A binder for this site on the Hpt domain-containing protein from Hyphomonadaceae faced a mixed chemical problem. The largely helical surface set small nonpolar residues among acidic and basic side chains, which are costly to bury without a partner. All structures and outcomes here were predicted by computation, and none was measured in an assay.

Target sequence: MGKAKPIEIITPPNVLKAKLGGPLSLNSEDAIQRAEQALENLADEFDNWLDDELCRLEAAWDAGRALNDRENQLTAVYGASHDLKGLATTYGYPLITRYADSLCKLIADEPLRQIAPANLITAHIHACRTAMRDEIKSIDHPIGVALATELEAHVSKIRATQDA

Starting nanobody (VHH): QVQLQESGGGLVQPGGSLRLSCAASGLTSNIYVMSWYRQAPGKERELVATTISGDDNPQYADSVKGRFTISRDNAKNTVSLQMNSLKPEDTAVYYCNLELYTRDGKEEYWGQGTQVTVSS

Structure prediction before any mutation:
Amino acid sequence: MGKAKPIEIITPPNVLKAKLGGPLSLNSEDAIQRAEQALENLADEFDNWLDDELCRLEAAWDAGRALNDRENQLTAVYGASHDLKGLATTYGYPLITRYADSLCKLIADEPLRQIAPANLITAHIHACRTAMRDEIKSIDHPIGVALATELEAHVSKIRATQDA
Amino acid sequence: QVQLQESGGGLVQPGGSLRLSCAASGLTSNIYVMSWYRQAPGKERELVATTISGDDNPQYADSVKGRFTISRDNAKNTVSLQMNSLKPEDTAVYYCNLELYTRDGKEEYWGQGTQVTVSS
């Protein structure tokens, strides 16, 4: 079994309250400062978990690159991409959800896996990394949306060739 | 500082077996790819087997499928290559390779190599 997906724990609000030390400091500058630090710590944990999933996707794509075992490679890529799709919006990166969903559609089926261009797969993964590196958290970020639209258009074109 | 420690090479008769081991220390991420490469005299280094931390989908070169098995011990960050039904064509220096994946990029490390010789 691979690394467990981050469990979405309904603890962020409760963890923050526990870290604030309860009622003794609610009206003091200390309580406010501790609340702000706890919020920052939680955001960092989400980023770390999402970064781990993105690293898994990158590793899956790089692994076996010199081997003629494209099916096993793309099975690993699909799994990592699918996990990233399920987590990214919750962890604050809705455009990564779009990029990962587009990648899943590109490599979901055996016929598509045989014709999916390597540079298009790489472009999807780079888009995810760039969005995280540049902290592109807005779903309507102009450059991020333009990239998503372009990736999705290329995938749609390839999927249409399967009509025969 | 990441370090790789290889062991297990040697001389073996055709049809025999060897088990190579590579232990990684100093890892700063739990996302990594560990691979075995080999280089025979006069040939280019080639990927033999690869496995990803946290994933049970190892991949093999066609020339070793069914004969070699890569496995991980995650508690020790150790990867092994069980080599069965060895042939003279398997004679090579075998290298452990680790690609560590971090937010700042990919880092690559190589072991020193261990000689495997398959001869009568």
């Amino acid at each position: 079994m691979g690394k467990a997906k981050p469990i979405e724990i309904i603890t962020p609000p409760n963890v923050l309250k526990a870290k604030l030390g309860g009622p003794l400091s609610l009206n003091s500058e200390d309580a406010i400062q501790r609340a702000e630090q706890a919020l920052e710590n939680l955001a960092d944990e989400f980023d770390n978990w999402l970064d781990d999933e993105l690293c898994r996707l990158e590793a899956a794509w790089d692994a076996g690159r010199a081997l003629n075992d494209r099916e096993n490679q793309l099975t690993a890529v699909y799994g990592a991409s699918h996990d990233l799709k399920g987590l990214a919006t919750t962890y604050g990166y809705p455009l990564i959800t779009r990029y990962a969903d587009s990648l899943c559609k590109l490599i979901a089926d055996e016929p598509l896996r045989q014709i999916a261009p390597a540079n298009l797969i790489t472009a999807h993964i780079h888009a995810c990394r760039t969005a995280m590196r540049d902290e592109i958290k807005s779903i309507d970020h102009p450059i991020g949306v333009a990239l998503a639209t372009e990736l999705e258009a290329h995938v749609s074109k390839i999927r249409a060739t399967q009509d025969a | 500082q990441v370090q790789l420690q290889e062991s297990g090479g040697g001389l073996v008769q055709p049809g025999g077996s060897l088990r190579l081991s590579c232990a990684a220390s100093g890892l700063t991420s739990n996302i990594y790819v560990m691979s075995w490469y080999r280089q025979a005299p006069g040939k280019e280094r080639e990927l033999v087997a690869t496995t990803i931390s946290g994933d049970d989908n190892p991949q093999y070169a066609d020339s070793v499928k069914g004969r070699f098995t890569i496995s991980r011990d995650n508690a020790k960050n150790t990867v092994s290559l069980q080599m069965n039904s060895l042939k003279p064509e398997d004679t090579a220096v075998y290298y452990c390779n680790l690609e560590l994946y971090t937010r700042d990029g990919k880092e690559e490390y190589w072991g020193q190599g261990t000689q495997v010789t398959v001869s009568s």

Numbering ran sequentially along each chain, with no antibody scheme. Each candidate was made by mutating the baseline, the best binder so far, and was ranked against it.

## Candidate 1: position 31

Mutating I to L at position 31, in CDR1, ranked far lower. I31 had rested against target C55 and R56, whereas the leucine variant had no reliable pose. Since the two residues are isomers, branching probably mattered.

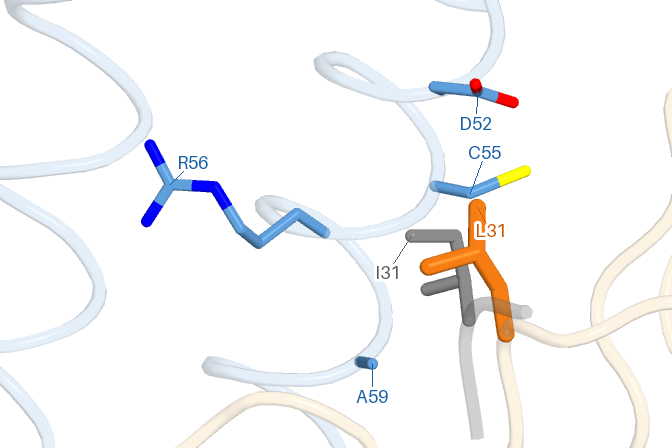
I to L at position 31 near target C55 and R56, with the old side chain gray, the new one orange and target residues blue. Each close-up shows one of several predicted models, with close polar atoms joined by dashes; the text goes by what most predictions agree on, which may be fewer bonds.

## Candidate 2: position 106

With K to S at position 106, in CDR3, the design ranked far worse. K106 had formed a salt bridge with target D62, and the variant could not be placed confidently. Short, neutral serine presumably could not replace that pairing.

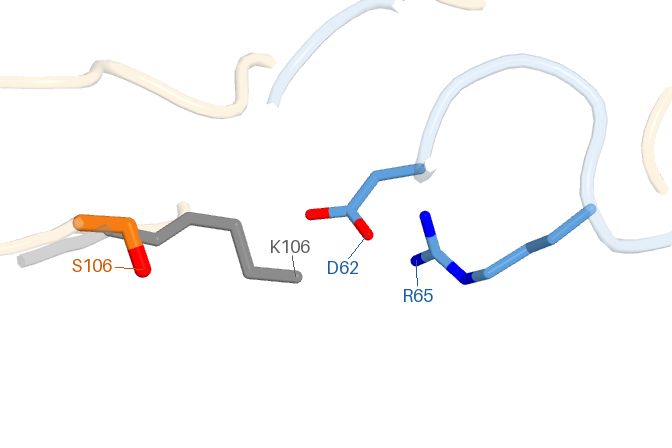
K to S at position 106, overlaid on the baseline's pose, near target D62 and R65.

## Candidate 3: position 101

Y to N at position 101, in CDR3, ranked lower. Tyrosine had covered target C55, E58, A59 and D62, hydrogen bonding to D62. Asparagine only grazed C55 and A59, apparently too small for the patch. Binder V33 also lost target A59 and A63, though binder I31 gained target D52.

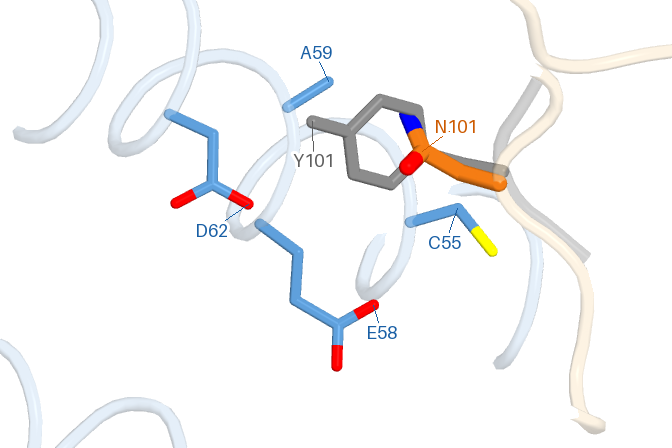
Y to N at position 101, with target C55, E58, A59 and D62.

## Candidate 4: positions 59 and 101

Combining Q to T at position 59, in CDR2, with Y to N at position 101 ranked far lower. Q59 had touched target N72, and no dependable pose remained. Threonine seemed to compound the damage from asparagine, but was never tried alone.

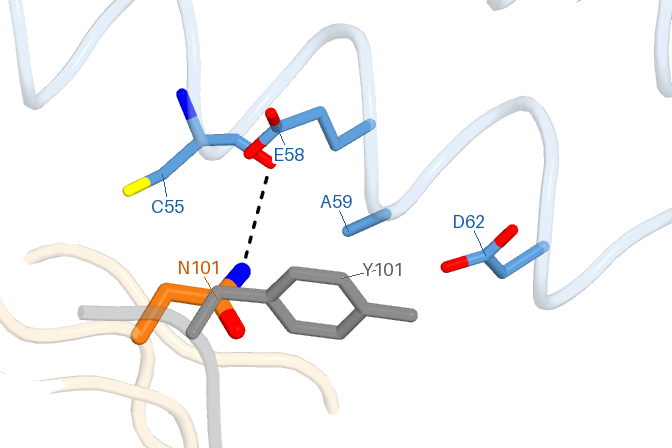
Y to N at position 101 beside target C55, E58, A59 and D62.

## Candidate 5: position 50

T to N at position 50, in CDR2, left the ranking about level. Threonine had skimmed target A63, G64 and L67. Asparagine packed against A63 and hydrogen bonded to its backbone, while the backbone of binder S53 bonded to target R56. These additions brought no evident benefit.

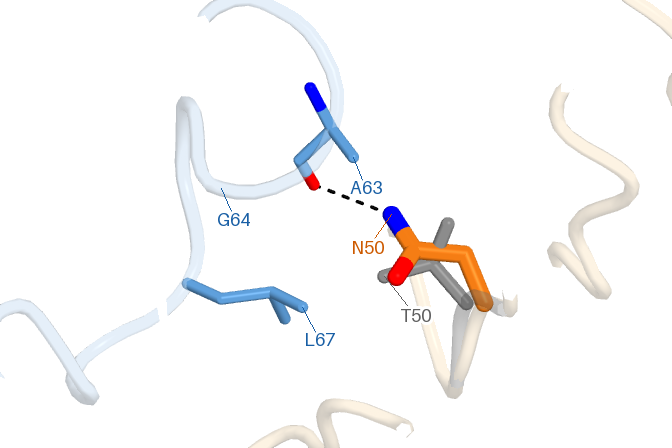
T to N at position 50, with target A63, G64 and L67.

## Candidate 6: position 101

The candidate carrying Y to T at position 101 ranked far worse and had no trustworthy pose. Threonine kept a hydroxyl, but probably lacked the ring's breadth and reach toward target D62.

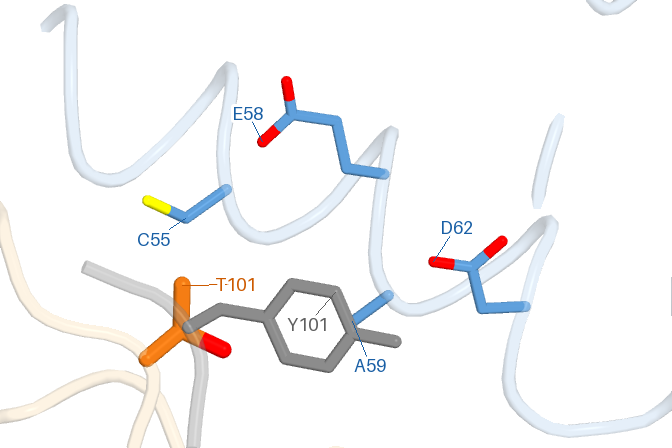
Y to T at position 101, with target C55, E58, A59 and D62.

## Candidate 7: position 102

T to S at position 102, in CDR3, ranked higher and became the baseline. Both residues only brushed target D51, C55 and R129. Binder S53 gained a backbone hydrogen bond to target R56, but that had also appeared in candidate 5, so the contacts left the gain unexplained.

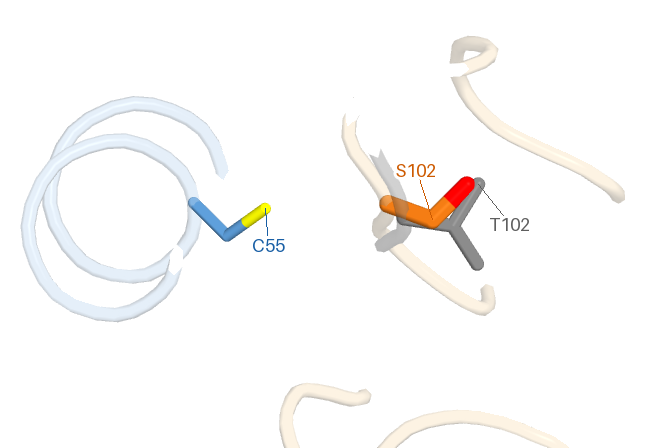
T to S at position 102 beside target C55.

## Candidate 8: position 99

After E to Q at position 99, in CDR3, the ranking hardly moved. Glutamate had lacked a steady partner. Glutamine lightly touched target D62, and binder T50 settled against target A63. The charge here appeared to matter little.

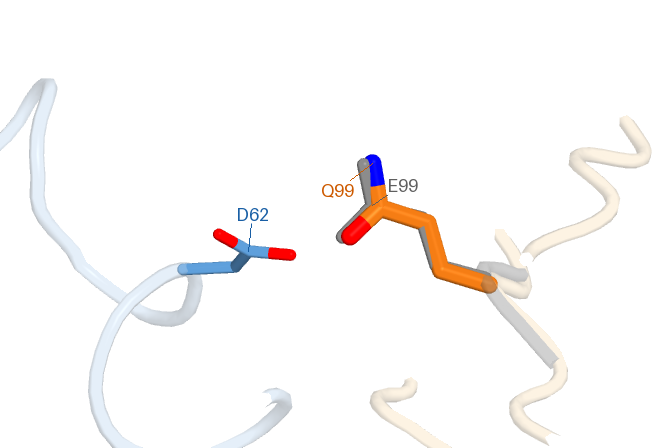
E to Q at position 99 beside target D62.

## Candidate 9: position 31

I to L at position 31, now on the S102 baseline, again ranked far lower. No credible pose replaced isoleucine's fit against target C55 and R56, reinforcing the inference that shape mattered here.

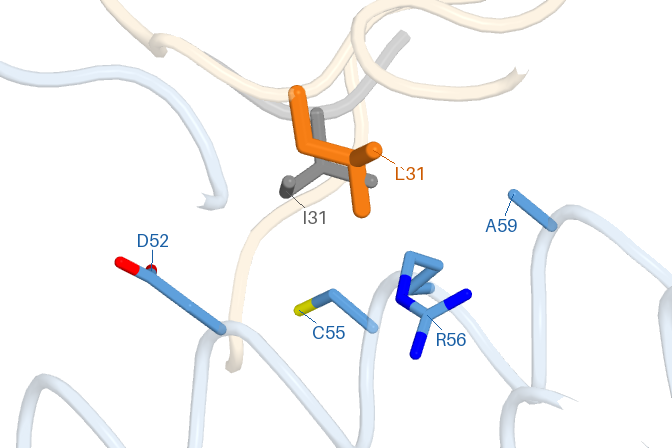
I to L at position 31, with target D52, C55, R56 and A59.

## Candidate 10: position 50

Changing T to S at position 50 ranked worse. A faint contact with target L67 gave way to an equally faint one with A63, too little to explain the drop.

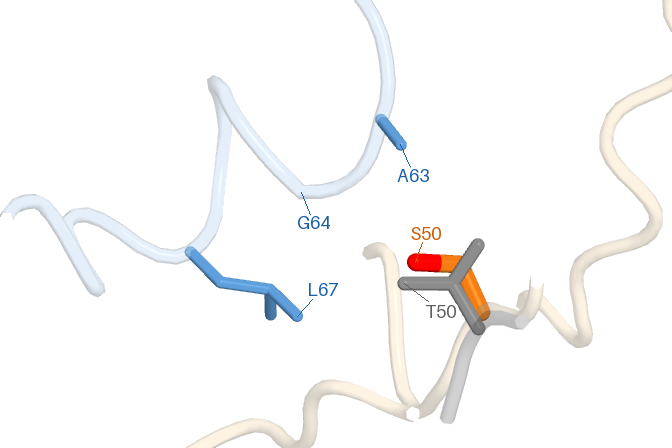
T to S at position 50, with target A63, G64 and L67.

## Candidate 11: position 59

With Q to R at position 59, the design ranked better and became the baseline. Glutamine had only skimmed target G64, L67, D69, N72 and Q73. Arginine hydrogen bonded to the backbone of target A63 and lay against Q73, while binder framework residue L47 gained target G64. A longer hydrogen bond donor probably suited this spot.

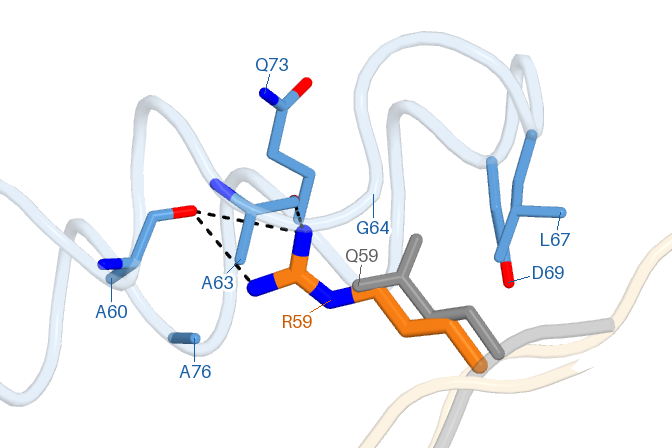
Q to R at position 59, with target A63, G64, D69 and Q73.

## Candidate 12: positions 30 and 55

Together, N to R at position 30, in CDR1, and D to V at position 55, in CDR2, ranked higher, and both were kept. R30 turned a marginal contact with target D52 into a salt bridge. V55 packed against target R56, whereas aspartate had grazed target A76. Either mutation could have helped.

Binder R59 added packing and a backbone hydrogen bond at target G64, plus a salt bridge to D69. Binder N57 lost its packing against target N72, and binder R103 its hydrogen bond to target N48.

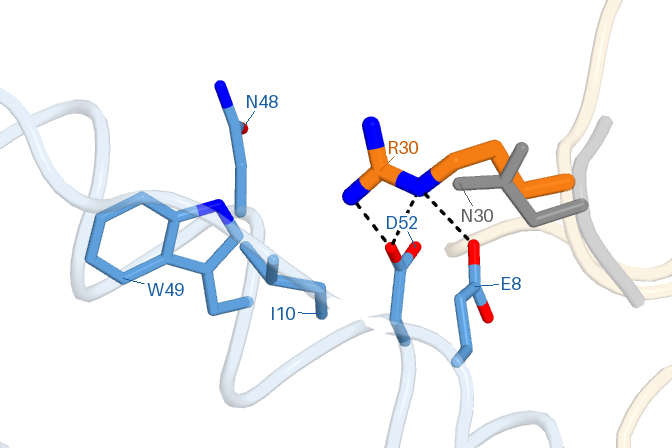
N to R at position 30, with target N48, W49 and D52.

## Candidate 13: position 30

R to Y at position 30 ranked lower. Tyrosine packed against target D52 and hydrogen bonded to it, apparently a poor substitute for the salt bridge. Binder V55 lost target R56 and binder R59 lost target G64, although binder V33 and R103 regained target A59 and N48, respectively.

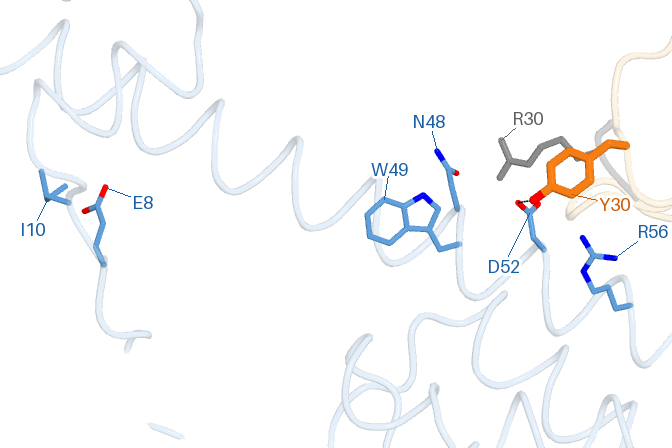
R to Y at position 30, with target N48, D52 and R56.

## Candidate 14: position 30

The mutation R to E at position 30 also ranked worse. It replaced the salt bridge with a negative charge beside target D52, where repulsion was likely. Binder V55 and R59 lost the same contacts as with tyrosine, and binder R103 again bonded to target N48.

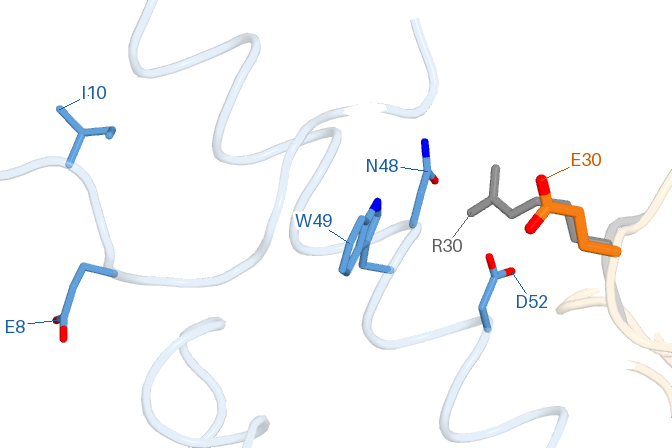
R to E at position 30, with target N48, W49 and D52.

## Candidate 15: position 56

D to T at position 56, in CDR2, ranked about the same. Neither residue held a steady target contact. Binder N57 lost its hydrogen bond to the backbone of target N72 at no apparent cost.

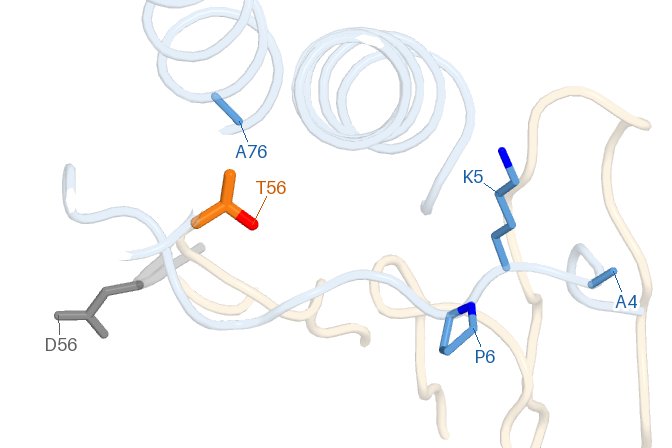
D to T at position 56, with target A4, K5, P6 and A76.

## Candidate 16: positions 50 and 52

Pairing T to M at position 50 with I to V at position 52, both in CDR2, left the ranking essentially unchanged. Methionine packed against target A63 and L67, where threonine had brushed G64 and L67. Valine lost isoleucine's contacts with target A59, A60 and A63, and binder N57 lost its bond to target N72. Gains and losses may have cancelled.

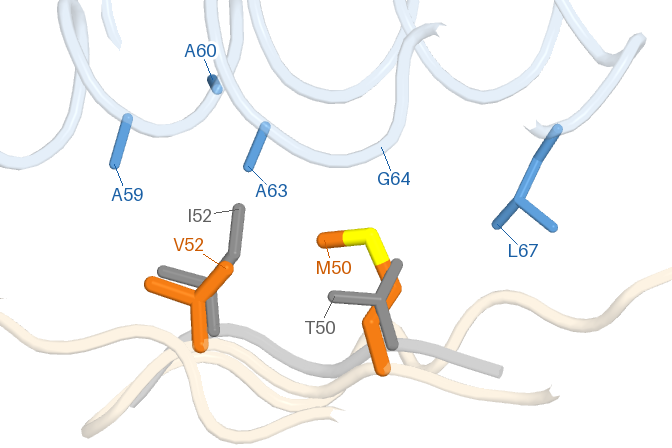
T to M at position 50 and I to V at position 52, with target A59, A60, A63 and L67.

## Candidate 17: position 59

With R to H at position 59, the candidate ranked lower. Histidine touched target A63, G64 and N72, but lost both backbone hydrogen bonds and the packing against L67 and Q73. The salt bridge to target D69 became a hydrogen bond, and binder L47 lost target G64. Shorter, mostly neutral histidine seemingly could not sustain arginine's network, even though binder E99 no longer sat near acidic target D62.

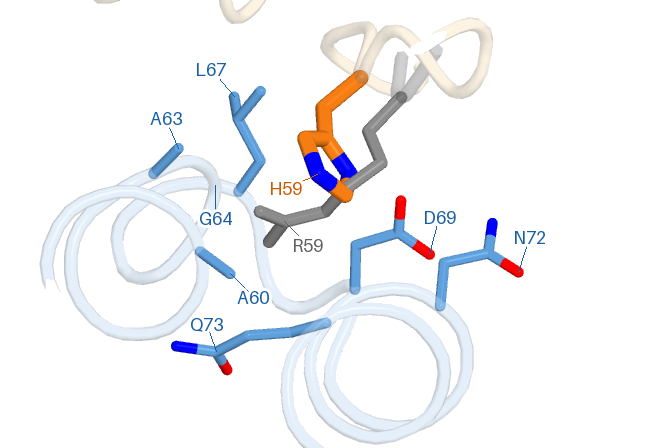
R to H at position 59, with target A63, G64, D69 and N72.

## Candidate 18: positions 30 and 102

Reverting R to N at position 30 and S to T at position 102 ranked worse. N30 lost the salt bridge to target D52 and found no steady partner, while T102 kept the same faint contacts. The missing bridge was a plausible cause, but the two effects were not separated.

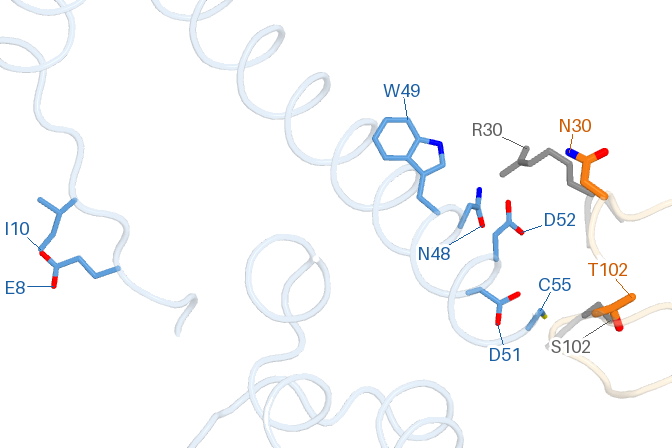
R to N at position 30 and S to T at position 102, with target D51, D52 and C55.

## The final design

Candidate 12 was best overall and ranked far higher than the start, with a confidently predicted interface. It carried R30, V55, R59 and S102.

Final sequence: QVQLQESGGGLVQPGGSLRLSCAASGLTSRIYVMSWYRQAPGKERELVATTISGVDNPRYADSVKGRFTISRDNAKNTVSLQMNSLKPEDTAVYYCNLELYSRDGKEEYWGQGTQVTVSS

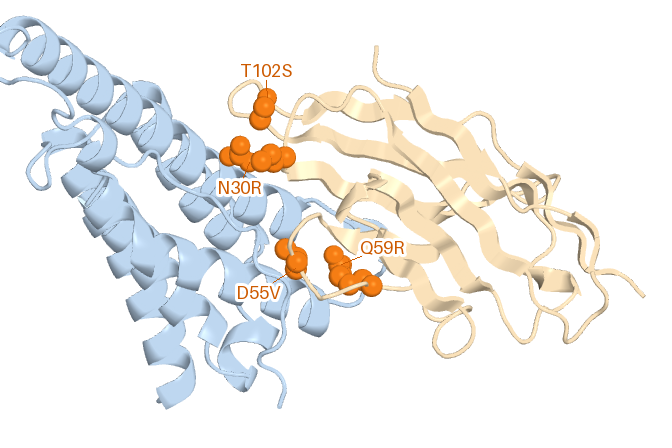
The final complex, with the target pale blue, the binder pale orange and side chains differing from the start as orange spheres.

## What the target wanted

The predictions favored long, positive side chains opposite the target's aspartates: binder R30 at target D52, K106 at D62 and R59 at D69, with R59 also bonding to the target backbone. Around target C55, they favored beta-branched I31 and aromatic Y101 on the binder. Binder V33, L47 and I52 supplied nonpolar cover from target A59 to L67. Serine was preferred at binder position 102 for unclear reasons, and V55 was never tested alone.

The binder substitutions to avoid were leucine at 31, small polar residues at 101, serine at 50 or 106, histidine at 59, and tyrosine or glutamate at 30. The mutations at 56 and 99 were tolerated, and extra contacts at 50 brought no predicted advantage.